# Fitting a two-helix minibinder to a cullin

A tyrosine on the target sat between the two helices of our starting binder, touching three phenylalanines and hydrogen-bonding to a glutamate. It belonged to a cullin N-terminal domain-containing protein from Camelineae. Every structure and binding outcome here was computed rather than measured.

Our target: MAQHTEITFEEGWLYIQKGVTKLIKIIEGEPEPPFDAEEYMNLYTTIYKMCSHSPGYSKQLYEKYREVIEDYTIQTVLPSLREKHDEDMLRELVKKWDNHKVLVRWLSRFFLDVDCYLARRGIPRLREVGLTCFHELIHKEREGEQTDKALVKNILDIYVENGMGTMEKYEEDFERFMLQDTASYY

Our starting binder, 63 residues long: MSRSRSESESDRDYERKRKRIFDNFKREFQAALAKLRREGSPEARRALMRVIENFEDEKRSLR

Computed backbone of the complex, before any changes:
Amino acid sequence: MAQHTEITFEEGWLYIQKGVTKLIKIIEGEPEPPFDAEEYMNLYTTIYKMCSHSPGYSKQLYEKYREVIEDYTIQTVLPSLREKHDEDMLRELVKKWDNHKVLVRWLSRFFLDVDCYLARRGIPRLREVGLTCFHELIHKEREGEQTDKALVKNILDIYVENGMGTMEKYEEDFERFMLQDTASYY
Amino acid sequence: MSRSRSESESDRDYERKRKRIFDNFKREFQAALAKLRREGSPEARRALMRVIENFEDEKRSLR
């Protein structure tokens, strides 16, 4: 059909990036309306189309996924940990880890076609990559500090080993919030 | 049959399955959403969430 123009990487990513920004705002407690059902479906659809493009954009989307995790960790997580010490820092780490798991879960959902691309190539799945990237960046950044870096590393190692399973109830409450109010458009 | 030809057939089969999974999800999502908007019930909300979860399960099993 000559009436439909293929989506460019830039057009697709611009839309996806708006959704990613909105997701991070919601996770971090900034004022932001929940996703409505159409936004939710459109994110899936956009990534599906980009991975169906010829040539496909799956590799570039994977690289963008890693950039999102890196930018979030460097610009949001590390500053909040830097401000805290001892027990307060550990509480903040637990809070940020919980938020990070929600971020990774939702990004992996939107990026399911990228995850399929990785699976066919024997590359680790997006959930594992996202958890590992977070752990490595926090550990590397805090290696030079005098505070409990060994304790922080041990806590992060335990979280990565447990993955998503031990915190699934908290993620269920957030998921309900994300879709709670689809009728609020009216 | 060359390895290249067999890989092309595998890729076409994969893409056919991937398209079928997405088309089914889109149809089921739209139906469940319409029901949720009409009824606003906890049952309708859970049904929409099940559509999403089933789609994700199918995608994770896709080879």

That tyrosine was Y44. Each variant was built from, and compared with, the best design so far, the parent sequence. As we go, the residues being changed are the binder's, and the partners they touch are the target's.

## Y14I

We began on helix 1, where Y14 rested against target C116 and R120. With isoleucine there, predicted binding deteriorated sharply relative to the parent sequence. I14 kept R120 but lost C116, suggesting that the shorter, branched side chain could not cover the same surface.

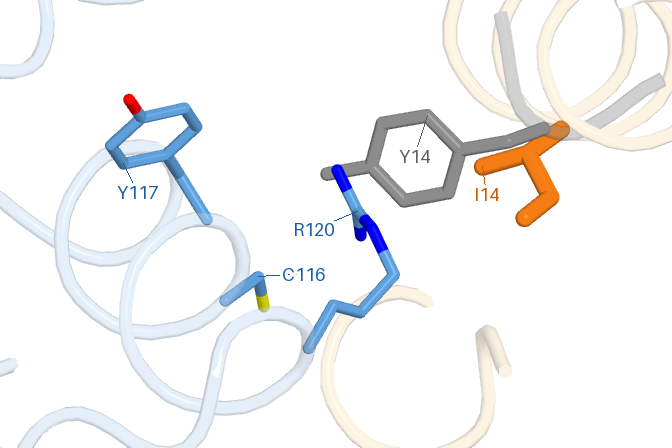
Y14I beside target C116, Y117 and R120, with the old side chain gray, the new one orange and target residues blue. Throughout, dashed lines are the polar contacts of just the one model drawn; the discussion ignores those that don't recur across predictions.

## Y14A/F25L

Next, two rings were replaced: Y14, and F25, which lay on target M41 and Y44. With alanine and leucine swapped in, the design ended up a far weaker predicted binder. It adopted a different pose, with A14 lacking a steady partner and L25 just grazing M41. Lost aromatic packing probably explained it.

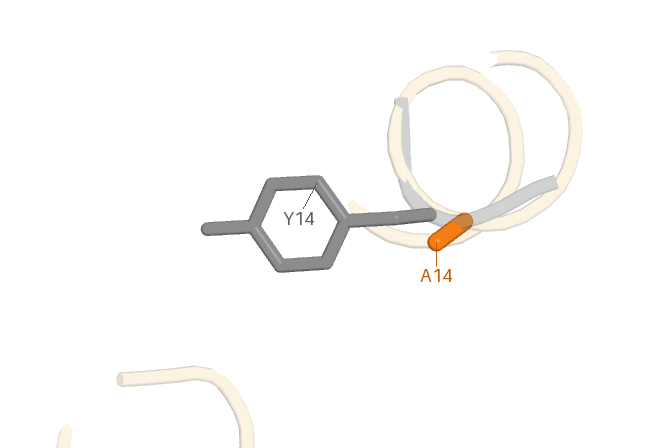
Y14A with the two binders superimposed and no target residue close enough to draw.

## R18E/E56R

Here two charges were reversed. R18 had lain against target Y48, hydrogen-bonded to S52 and formed a salt bridge with D113. E56 had bonded to Y44, touched L112 and paired with R109. Predicted affinity turned out much lower. No reliable pose emerged, plausibly because each new charge would have faced its own kind.

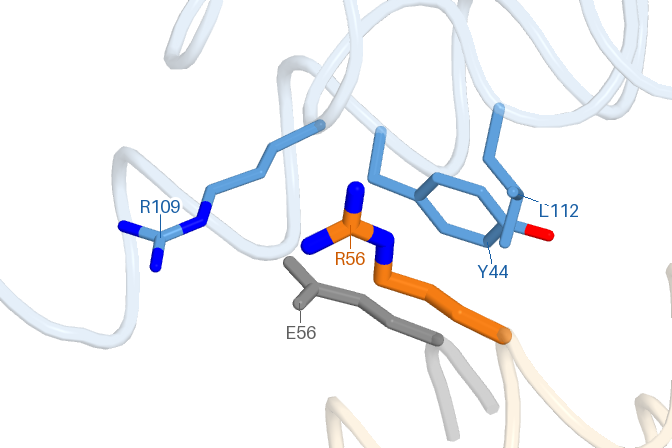
E56R with target Y44, R109 and L112.

## Y14R/R18Y/R45M/R60M

This variant changed Y14 and R18 along with R45, which brushed target Q180, and R60, which sat near the like-charged R127. Relative to the parent sequence, modelled binding deteriorated greatly. The binder could not be placed with confidence. Perhaps losses on helix 1 outweighed any relief from repulsion, but the four effects were inseparable.

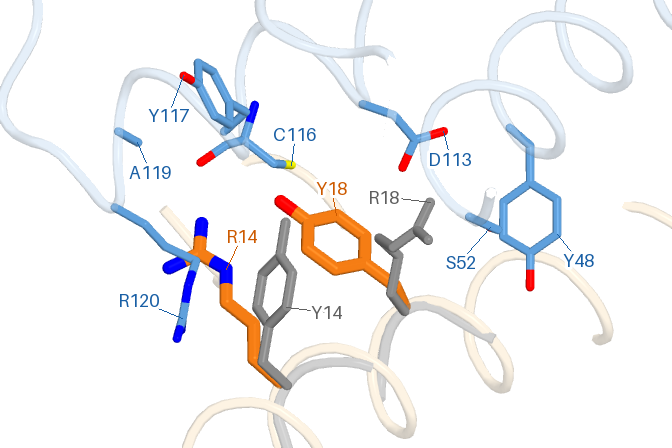
R18Y and Y14R, laid onto the parent's pose, near target Y48, D113, C116 and R120.

## Y14A/R60Y

Alanine replaced the ring beside target C116 and R120, while tyrosine replaced the arginine near R127. The design ended up a much weaker binder in the prediction, with no dependable pose. Losing Y14 was a reasonable suspect, though no contacts were available to confirm it.

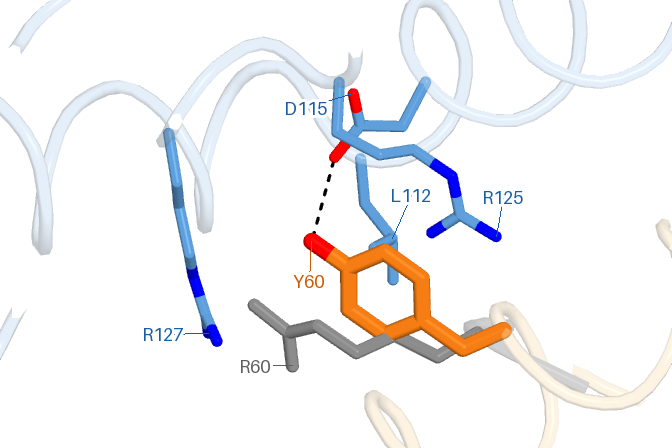
R60Y with target L112, D115, R125 and R127.

## R37K

Now came a conservative change to R37, which formed a salt bridge with target E38. Predicted affinity following R37K turned out higher, and this became the parent sequence.

Lysine kept the bridge, so the local contact did not explain the gain. Elsewhere, binder M49 traded target E175 for F174, and binder E53 no longer sat near the like charge of E175. That adjustment may have helped.

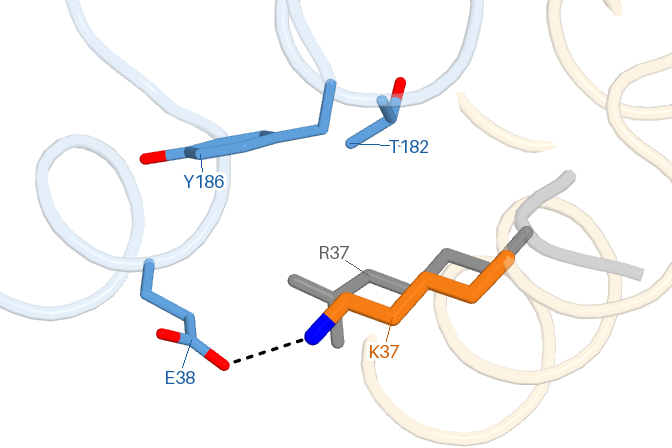
R37K with target E38, T182 and Y186.

## R18F/I52W

Large aromatics replaced R18, the partner of target D113, and I52, which nestled against Y40, Y170 and F174. Compared with the new parent sequence, computed binding deteriorated severely, and the pose was uncertain. Phenylalanine could not supply a salt bridge, and tryptophan may have crowded its neighbours.

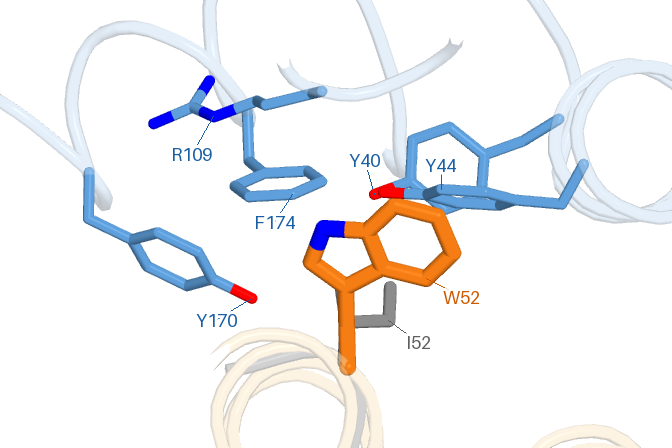
I52W, laid onto the parent's pose, among target Y40, Y44, R109, Y170 and F174.

## R18E/F29A

Glutamate again replaced R18, while alanine replaced F29, which covered target A37, Y40 and M41. These swaps left a far weaker predicted binder with no convincing placement. Repulsion from target D113 and lost hydrophobic contact could both have contributed.

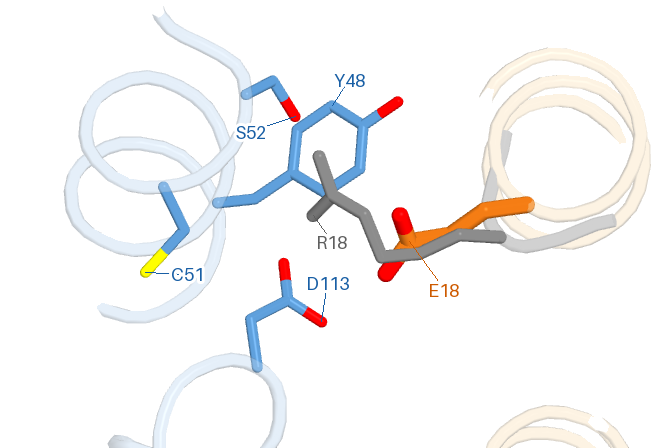
R18E with target Y48, C51, S52 and D113.

## Y14G/K19Y/F29M/E56N

In the parent sequence, Y14 touched target R120, K19 grazed Y48, and F29 covered the patch around M41. E56 paired with R109 and hydrogen-bonded to Y40 and Y44. Expected affinity after these four changes turned out much lower.

The binder sat differently, and the new residues managed only a faint contact between N56 and target N154. Several anchors had probably gone at once, and glycine may also have loosened the helix.

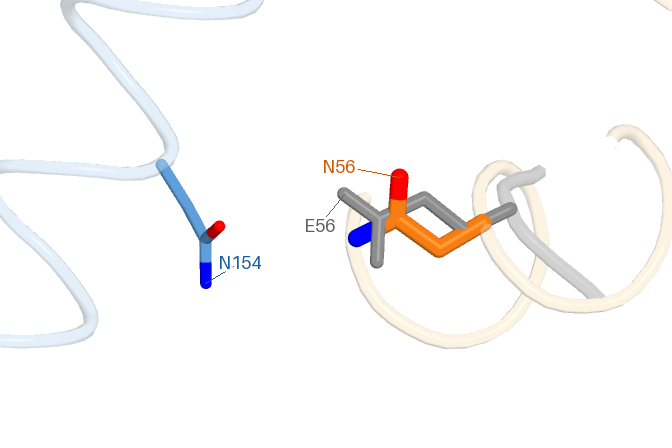
E56N near target N154, with the two binders superimposed.

## F25Y/E53R

F25 lay on target M41 and Y44, while E53 met Y170 through packing and a backbone hydrogen bond. With tyrosine and arginine there, predicted binding improved, and both were carried forward.

Y25 preserved the ring's contacts. R53 still touched Y170 and added a salt bridge to target E171. A positive charge plausibly suited this acidic stretch, although neither change was tested alone.

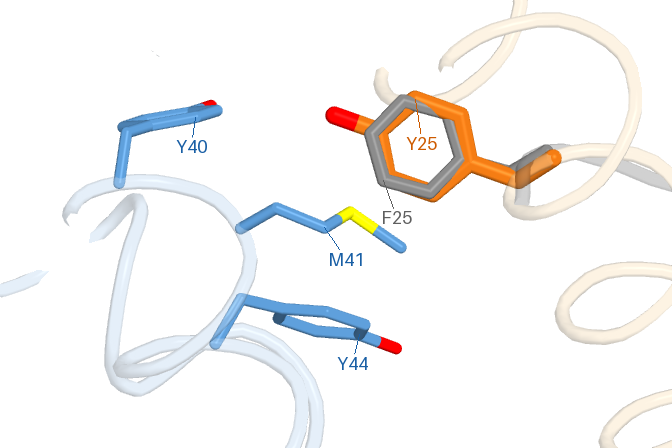
F25Y with target Y40, M41 and Y44.

## K37E

We returned to K37 and its salt bridge with target E38. With glutamate swapped in, the design ended up a much weaker binder by prediction. E37 now faced another negative charge, and binder F29 and L33 lost their respective contacts with target Y40 and A37. Repulsion probably unsettled this end of the helix.

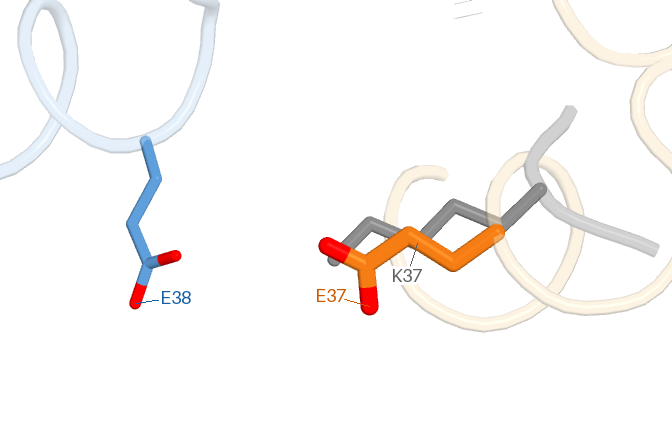
K37E beside target E38.

## R18K/K59V

Both R18 and K59 formed salt bridges with target D113, and K59 also lay along L112 and C116. Computed affinity following the two changes turned out far lower.

K18 retained Y48 and the bridge but lost the hydrogen bond to S52, while V59 touched only L112. Thinning this polar network was a likely cause, though the blame could not be divided.

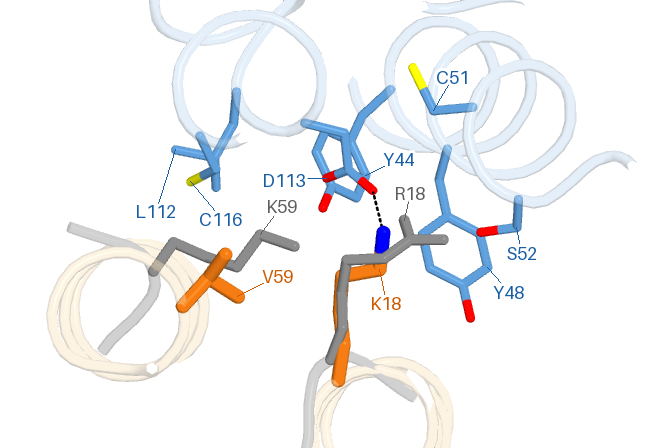
R18K and K59V with target Y48, S52, L112, D113 and C116.

## S10A/K26R/M49Q/F55H

S10 skimmed target R120, K26 touched M41, M49 rested on F174 and L179, and F55 lay against Y44 and L112. Relative to the parent sequence, modelled binding improved, and all four changes were kept.

H55 both packed against Y44 and hydrogen-bonded to it. Binder Y25 gained packing and a hydrogen bond with target Y40, and binder K59 bonded to Y44. Meanwhile, A10 and Q49 made only glancing contacts, and R26 had no steady partner. The new bonds around the two target tyrosines may have outweighed the lost packing, but no single change could claim the credit.

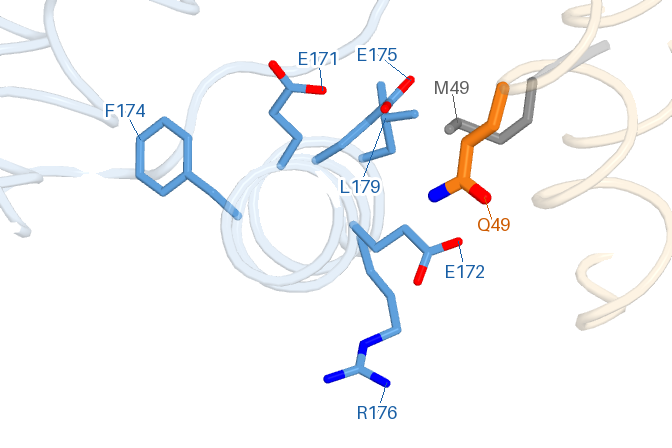
M49Q with target E171, F174, E175 and L179.

## R18Q/K19M/F29L/I52M

R18 still held target Y48, S52 and D113, K19 brushed Y48, and both F29 and I52 touched Y40. With these four replaced, the design ended up a far weaker predicted binder.

The pose shifted. M52 reached additional partners, W106 and R109, but Q18 and M19 only skimmed the target, and L29 lost A37. Binder D11 also lost its bridge to target R120. The added packing apparently could not repay these losses.

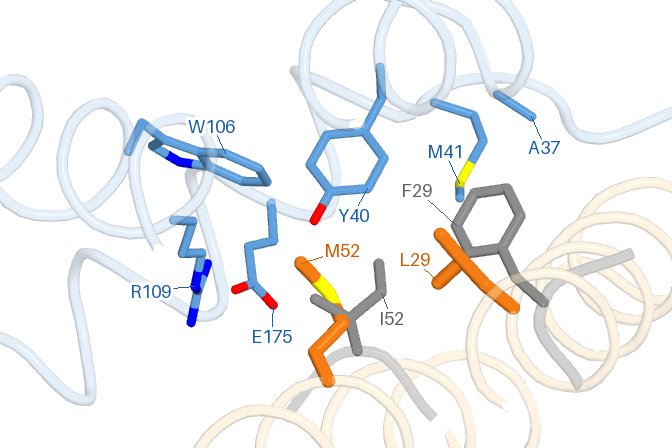
I52M and F29L with target A37, Y40, M41, W106 and R109.

## Y14F/R18L/F22R/R53D

Y14 leaned on target R120, R18 paired with D113, F22 spanned Y44, T45 and Y48, and R53 by now had no steady partner. Predicted affinity after these changes turned out much lower, with no trustworthy pose. Removing a salt bridge while pushing a charge into an aromatic patch offered a plausible explanation.

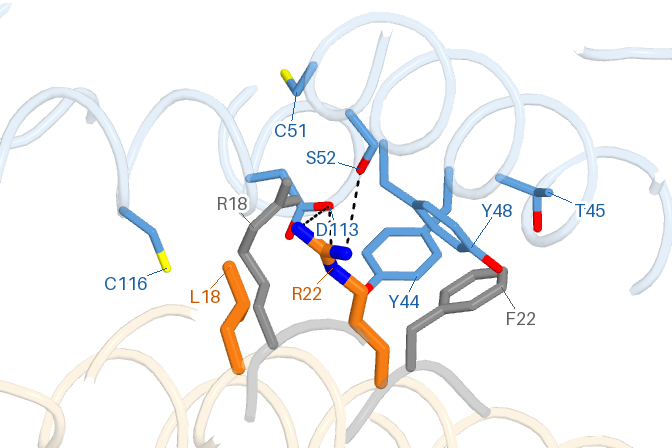
F22R and R18L with target Y44, T45, Y48, S52 and D113.

## A44S/D57A/K59Q/S61A

Of these four binder residues, only K59 steadily engaged the target, at Y44, L112, D113 and C116. Predicted binding remained about the same, so the parent sequence stayed.

Q59 kept L112 and C116 but gave up the salt bridge and hydrogen bond. Binder R60 gained contact with target L112 and a bridge to D115, which may have compensated.

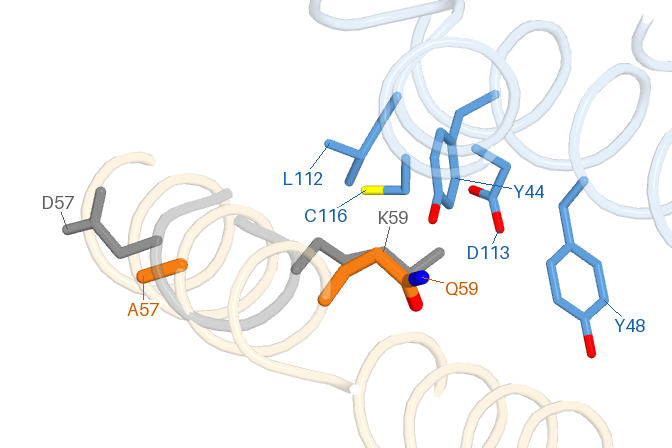
K59Q and D57A with target Y44, Y48, L112, D113 and C116.

## What this target wanted

The best design was the S10A/K26R/M49Q/F55H variant, which also inherited R37K and F25Y/E53R. It was predicted to bind far better than the start.

Its sequence: MSRSRSESEADRDYERKRKRIFDNYRREFQAALAKLKREGSPEARRALQRVIRNHEDEKRSLR

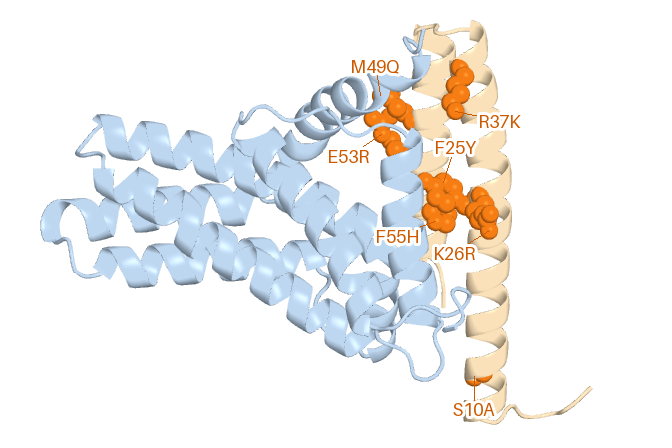
The final complex, with the target pale blue, the binder pale orange and side chains that differ from the start as orange spheres.

The predictions favored an aromatic face on binder helix 1: Y14 against target R120, F22 across Y44 and Y48, and Y25 and F29 over Y40 and M41. On helix 2, they favored a design with hydrophobic I52 against target Y40 and a hydrogen-bonding ring, H55, against Y44.

Around that core, they favored complementary charges: binder D11 with target R120, R18 with D113, K37 with E38, and E56 with R109. Binder position 59 appeared more forgiving, accepting glutamine, alongside other changes, while keeping its packing.

The clearest things to avoid were an acid at binder position 37 and the loss of the ring at 14. Every variant that replaced R18, F29 or E56 also fared far worse in the predictions. Those changes always came with others, but the pattern argued for preserving all three residues.